# Side-chain swaps in a minibinder against a Rhodococcus DUF7572 protein

The binder covered a patch of strands and flanking loops on the DUF7572 domain-containing protein from Rhodococcus. The strands presented valine, methionine and phenylalanine beside acidic residues, while the loops offered exposed backbone, another methionine and two arginines.

Target sequence: MPTATRIGTDIGGYAGVAHHYRLSEPLDGHDLVVVFAVDMPGTQHDETVIVGAREDGSAHLMNRLPGSLVGWADHEKALALAGYNVVDAVPDEGTSVDV

Starting binder, 77 residues: SNLSESEIVDILLEQIFDLYIELYALKSKSEKERKKYAKIIREDAEVILKFAKSQGSSAYDKVISHAEYLLSEVAKQ

A model of the two together, with the target as the first chain:
Amino acid sequence: MPTATRIGTDIGGYAGVAHHYRLSEPLDGHDLVVVFAVDMPGTQHDETVIVGAREDGSAHLMNRLPGSLVGWADHEKALALAGYNVVDAVPDEGTSVDV
Amino acid sequence: SNLSESEIVDILLEQIFDLYIELYALKSKSEKERKKYAKIIREDAEVILKFAKSQGSSAYDKVISHAEYLLSEVAKQ
Repeated sequence: MPTATRIGTDIGGYAGVAHHYRLSEPLDGHDLVVVFAVDMPGTQHDETVIVGAREDGSAHLMNRLPGSLVGWADHEKALALAGYNVVDAVPDEGTSVDV
Repeated sequence: SNLSESEIVDILLEQIFDLYIELYALKSKSEKERKKYAKIIREDAEVILKFAKSQGSSAYDKVISHAEYLLSEVAKQ
């Protein structure tokens, strides 16, 4: 089962809350993605969209990848629709041990 | 076959939504890419705006409002 590992939380450069993920298998050729919510101003239309991203979290081309959600703002559900199981952030990779 | 006016409006609104995705990710890009994609957003919104206005129908009012908003926002880049 393909996995998505969160490697960045609420990263800059996007409207709303954007999370950065590494995929265990490519999604339309992308092994790194950003997931964020998009709305059309003055409406109740919103989607959680997946876009290809670089290691620094910047977006590649602006093509919406499979897995977008209409009517929700939920990062993990968008990735699940794309076929990825979100694995939790790995805080014990040495960052929190020193405290 | 021919599309109804409401079907054409739906297609244009989907295209507009894709432009919002691009706008909302624009600041994540390098300054060089930001400039490039701002130009693409502007050009696409202008095409949509001109088409929607040329129809002379109130069915396109929402399309026109969004296209004008996108043009205003992208000009701030």

All structures and binding effects described here were predicted by computation, and none was measured.

Binder helix 1 made most of the starting contacts. Its F17 and I21 lay against target V38, V49 and R64, while its Y24 and S28 reached the target loop from G13 to A15. Each mutant was compared with the parent sequence, meaning the best design up to that point.

## F17N and I21A

The F17N and I21A mutant's predicted engagement with the target faded sharply. In the parent, both helix 1 residues rested on target V38, V49 and R64, and the phenylalanine also reached M40, H45 and E47. The mutant could not be placed reliably on the target. Polar asparagine and small alanine probably left too little nonpolar surface to cover the strands, although their effects could not be separated.

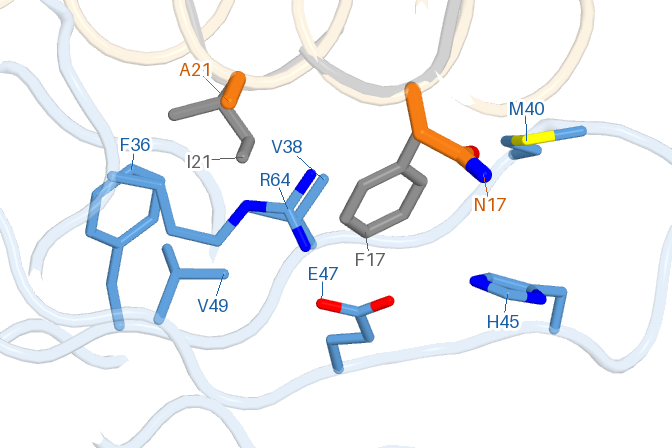
F17N and I21A laid onto the parent's pose near target V38, M40, V49 and R64, with old side chains in gray, new ones in orange and target residues in blue. Here and below, any dashes link polar atoms that lie close in one sampled model; the text follows the consensus of the predictions, so the two can differ.

## L26F and Y69H

Applied to the parent sequence, L26F and Y69H strongly disfavored binding in the model. Binder L26, on helix 1, had only grazed target G13 and M62, while Y69, on helix 3, had leaned on target P41. No dependable arrangement emerged for the mutant. Either a bulky ring at the rim or a more polar partner for the proline could have been responsible.

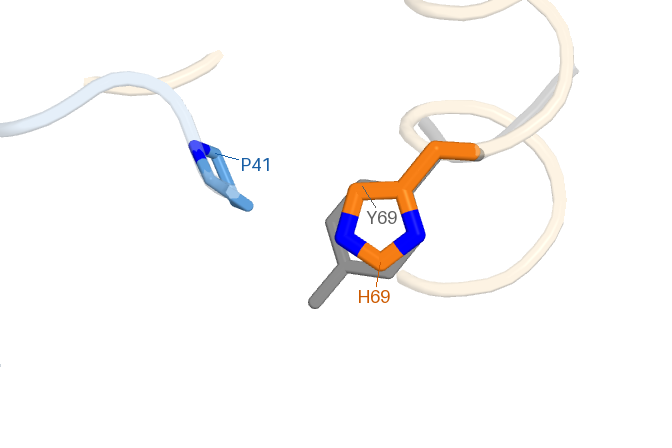
Y69H superimposed on the parent's pose beside target P41.

## Y20H

Following Y20H, the binder was predicted to bind far more weakly. The helix 1 tyrosine had lain against target M40 and P41, and with histidine the binding geometry became uncertain. This single swap suggested that methionine and proline were better served by a broad aromatic face than by a smaller, more polar ring.

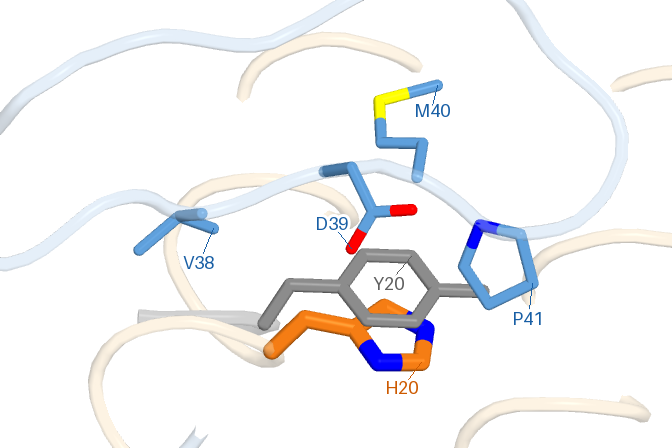
Y20H laid onto the parent's pose beside target V38, D39, M40 and P41.

## E22S, Y24F and L26Y

When E22S, Y24F and L26Y were introduced into helix 1, the modelled complex was far weaker. Binder E22 had touched target M62, and L26 had sat at the margin. Binder Y24 had packed against target A15 and V38 and hydrogen-bonded to the backbone of D39. Phenylalanine lacks the hydroxyl for that bond, but with three swaps and no trustworthy pose, this was only one possible cause.

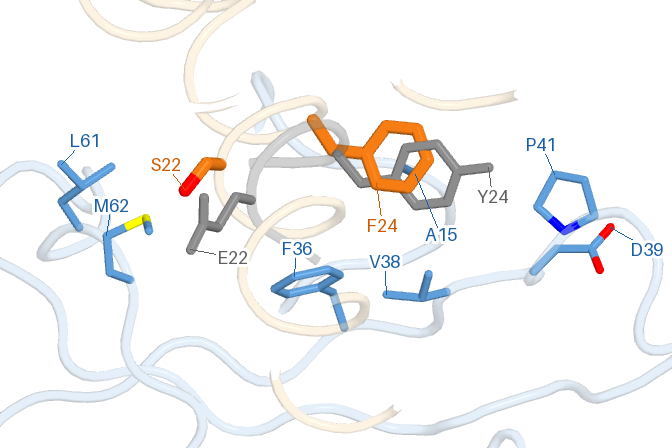
Y24F and E22S with target A15, V38, D39 and M62.

## Y24R and S28F

The Y24R and S28F mutant's computed engagement fell steeply. Binder S28, at the end of helix 1, had nestled against target G13 and Y14 and hydrogen-bonded to the backbones of G13 and A59. Phenylalanine plausibly crowded that space, while arginine replaced the ring lying on target A15 and V38 with a flexible, charged chain. The mutant's placement was too uncertain to confirm either idea.

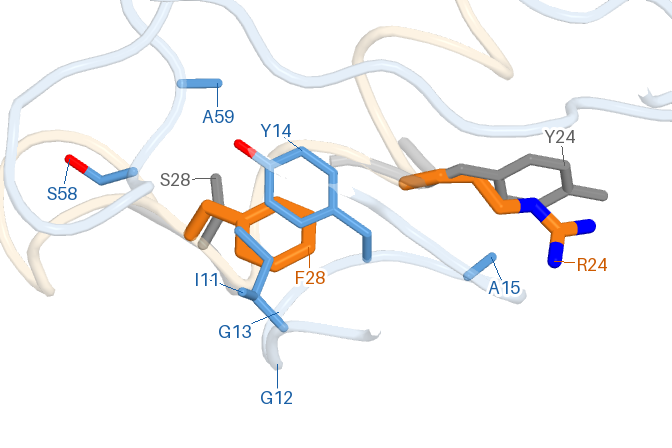
Y24R and S28F overlaid on the parent's pose near target G13, Y14, A15 and A59.

## Y20H and E33N

Applied together, Y20H and E33N heavily disfavored predicted binding. Binder Y20 had covered target M40 and P41, and E33, on helix 2, had formed a salt bridge with target R54 that neutral asparagine could not make. No clear pose resulted. Because Y20H alone had already been very costly, the mutant revealed little about the salt bridge.

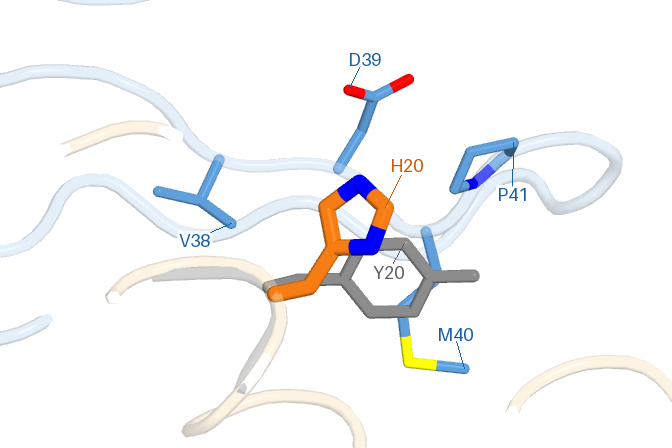
Y20H placed in the parent's pose near target M40 and P41.

## E22I

Following E22I, the binder was expected to bind more weakly. The helix 1 glutamate had rested against target M62. Isoleucine would ordinarily suit a methionine neighbor, yet the mutant had no well-defined pose, and the contacts did not explain the loss.

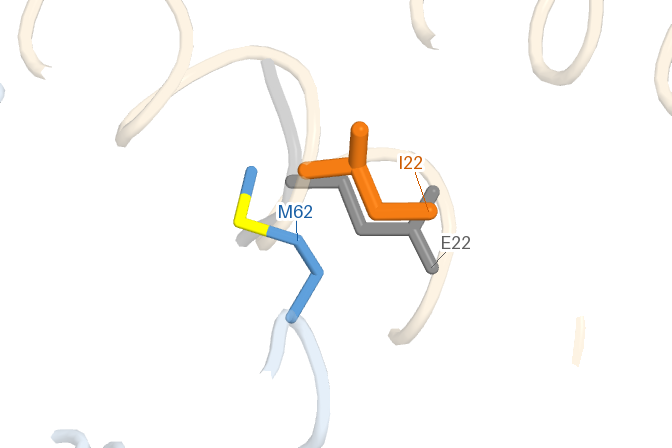
E22I beside target M62.

## I21F

When I21F was introduced, the predicted complex was much weaker. Binder I21 had fitted among target V38, V49 and R64 in the middle of the interface, and the mutant could not be positioned with confidence. Since both side chains are hydrophobic, the likely problem was the size and shape of the rigid ring.

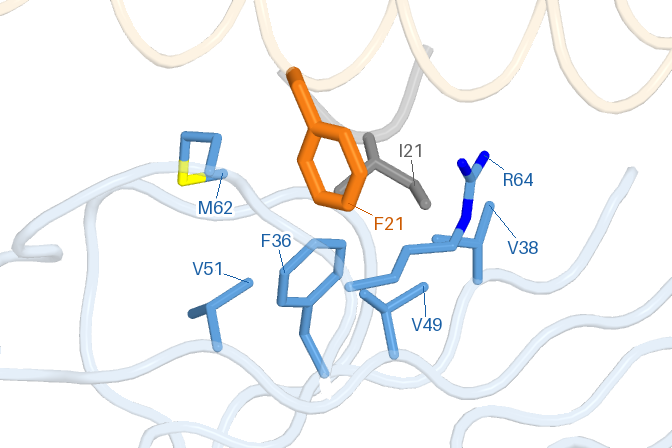
I21F among target F36, V38, V49 and R64.

## K27G and K62V

The K27G and K62V mutant's predicted engagement intensified, and it became the parent sequence. Binder K27, near the end of helix 1, had packed against target G13, whereas glycine made a backbone-to-backbone hydrogen bond with it. Binder Y24 also gained contact with target F36 and a further hydrogen bond to D39.

Removing the lysine side chain may have let the helix settle closer to the loop. Binder position 62, on helix 3, had no steady target contact before or after, but an indirect contribution from valine could not be excluded.

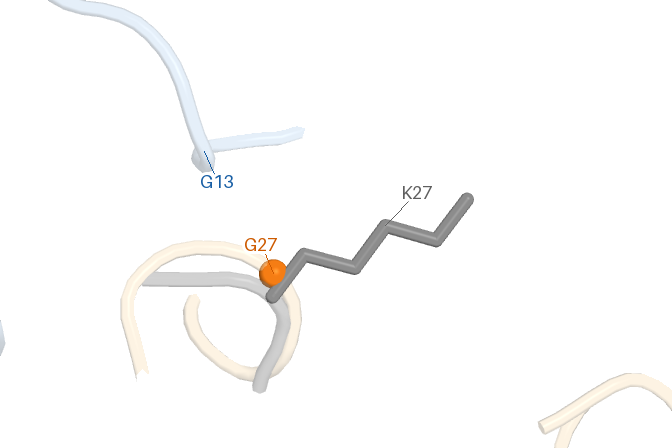
K27G beside target G13.

## D18W, Y24L and S28H

Applied to the new parent, D18W, Y24L and S28H strongly disfavored modelled binding. Binder D18 had formed a salt bridge with target R64, Y24 had spanned target A15, F36, V38 and D39, and S28 had tucked against target G13, Y14 and S58. The swaps removed a charge, took away the tyrosine ring and enlarged a small residue. Without a reliable pose, none could be singled out.

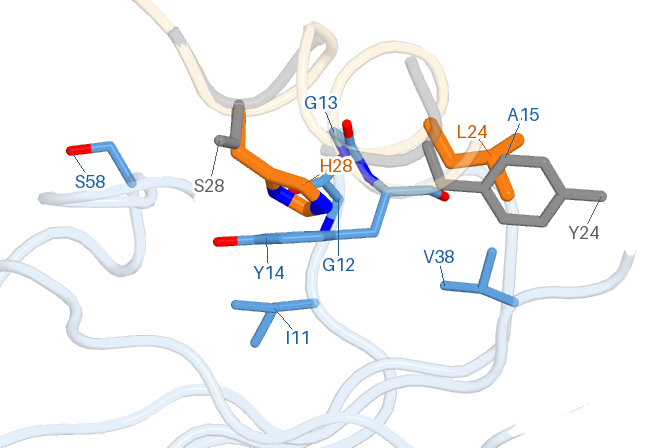
Y24L and S28H laid onto the parent's pose near target G13, Y14, A15, V38 and S58.

## I21V and K29M

Following I21V and K29M, the binder was predicted to bind about as strongly as before, and the parent was retained. Valine kept the isoleucine's contacts with target V38, V49 and R64, suggesting that a slightly smaller branched residue still fitted. Binder F17 gained contact with target V49 relative to this parent.

In the loop after helix 1, methionine still touched target M62. It gave up the lysine's hydrogen bond to the backbone of target A59 but also removed a positive charge near target R54, and these effects may have cancelled.

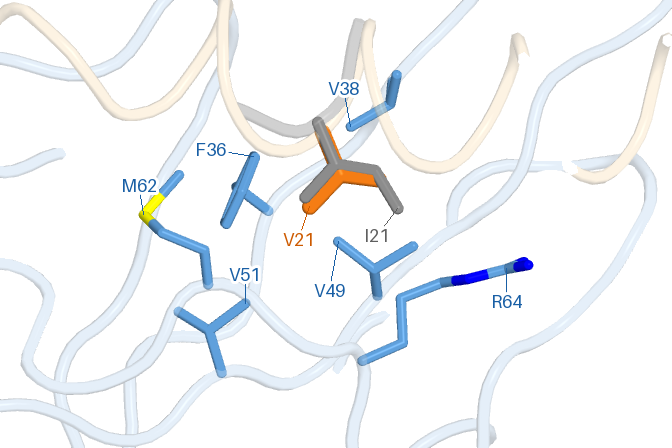
I21V among target F36, V38, V49 and R64.

## I16L

When I16L was introduced, the computed complex was tighter, and the swap was carried forward. On helix 1, isoleucine had only brushed target M40, whereas leucine packed against it. Moving the branch point farther from the backbone probably helped the side chain reach the methionine, and leucine also suits helices better.

Nearby contacts shifted too. Binder Y24 gained target A37 but lost a hydrogen bond to D39. Binder H66 gained a hydrogen bond to the backbone of target P41, while binder Y20 and Y69 lost their packing against that proline.

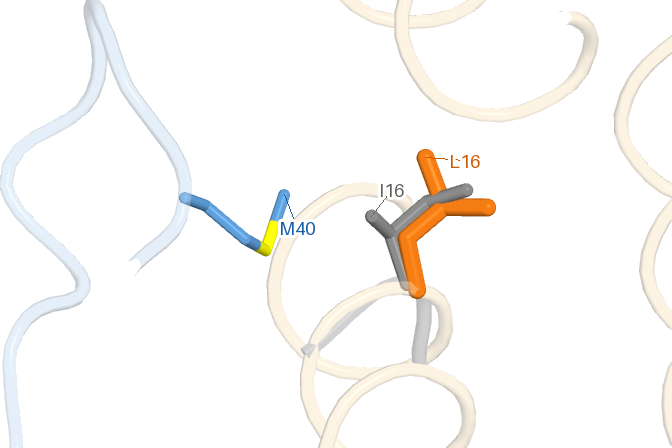
I16L beside target M40.

## E22I, L26I and K29M

The E22I, L26I and K29M mutant's predicted engagement strengthened, and all three swaps entered the parent sequence. Binder I22 and M29 both lay against target M62, as their predecessors had, and I26 still only skimmed target G13. The lysine's charge near target R54 disappeared, along with its hydrogen bond to A59.

More hydrophobic surroundings for target M62 may have helped. However, E22I alone had been unfavorable in the starting design, and K29M had made no difference alongside I21V. The gain therefore seemed to depend on the combination, on L26I or on the earlier swaps.

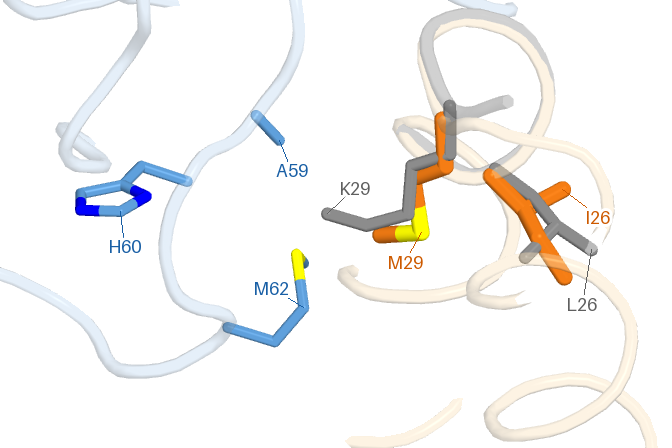
K29M and L26I with target A59, H60 and M62.

## E14N, F17K and Y20R

Applied to this parent, E14N, F17K and Y20R greatly disfavored predicted binding. Binder F17 had covered target V38, M40, H45, E47 and R64. Lysine traded that packing for a salt bridge with E47 and a like charge close to R64. Binder R20 still touched target M40, and N14 lost a marginal contact with target H45.

Elsewhere, binder I21, Y24 and H66 lost contact with target V38, A37 and M40, respectively. The new ion pair apparently could not make up for the lost aromatic packing, though no swap was isolated.

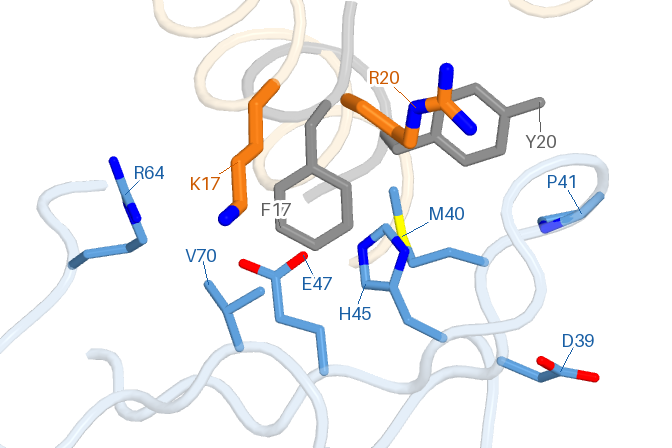
F17K and Y20R with target M40, H45, E47 and R64.

## L13Y

Following L13Y, the binder's expected affinity stayed about the same, and the swap was not kept. Leucine, on helix 1, had touched target T43, and tyrosine reached M40 and H45 as well. Binder L16 regained packing against target M40, but I21 lost its contact with target V38. Gains at the edge may have been offset at the center.

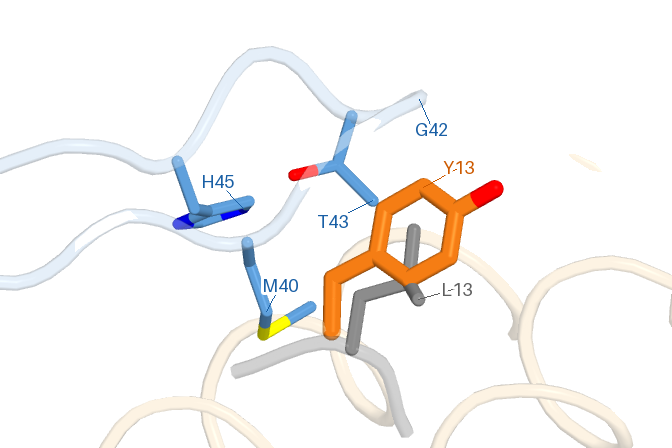
L13Y near target M40, G42, T43 and H45.

## D18R

When D18R was introduced, the modelled complex was about as tight as before, and the parent stood. On helix 1, a salt bridge with target R64 gave way to two neighboring positive charges. The contacts alone would have suggested a loss. Perhaps water screened the charges, leaving the original pair with little to contribute.

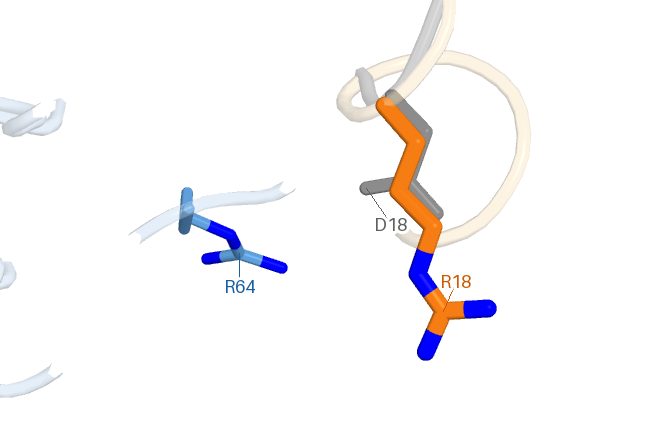
D18R beside target R64.

## I21Y and Y24V

The I21Y and Y24V mutant's predicted engagement dropped markedly. Binder I21 had sat among target F36, V38, V49 and R64, and Y24 had covered target A15, F36, A37 and V38. No convincing pose remained. Tyrosine probably overfilled the first site, as phenylalanine had seemed to, while valine may have been too short for the second.

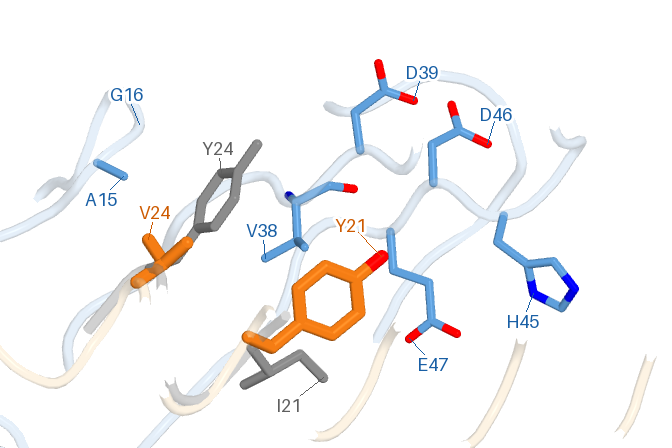
Y24V and I21Y overlaid on the parent's pose near target A15, V38, D39 and E47.

## The resulting design and the target's preferences

The best design carried I16L, E22I, L26I, K27G, K29M and K62V. Its predicted binding ranked far above that of the start, and its interface was modelled with confidence.

Final binder: SNLSESEIVDILLEQLFDLYIILYAIGSMSEKERKKYAKIIREDAEVILKFAKSQGSSAYDVVISHAEYLLSEVAKQ

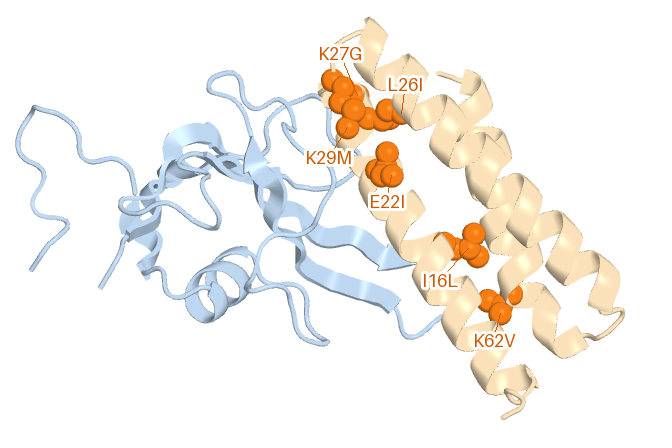
The whole final complex, with the target in pale blue, the binder in pale orange and side chains that differ from the start as orange spheres.

The predictions favored a helix that laid F17, Y20, I21 and Y24 across the target's strands around V38 and M40. The clearest evidence came at binder positions 20, where tyrosine far outperformed histidine, and 21, where a compact branched side chain was preferred to a ring. Support for aromatic residues at 17 and 24, and for a small serine at 28, came from contacts and combined swaps only.

Around this core, the predictions favored binder L16 near target M40. As parts of combinations, they also favored G27 against the backbone of target G13, and hydrophobic I22 and M29 beside target M62. Reversing the charge at binder position 18 or enlarging position 13 mattered little. The mutants predicted to fare worst included those that put rings at binder positions 21, 26 or 28, or replaced the central aromatic residues with smaller or charged side chains.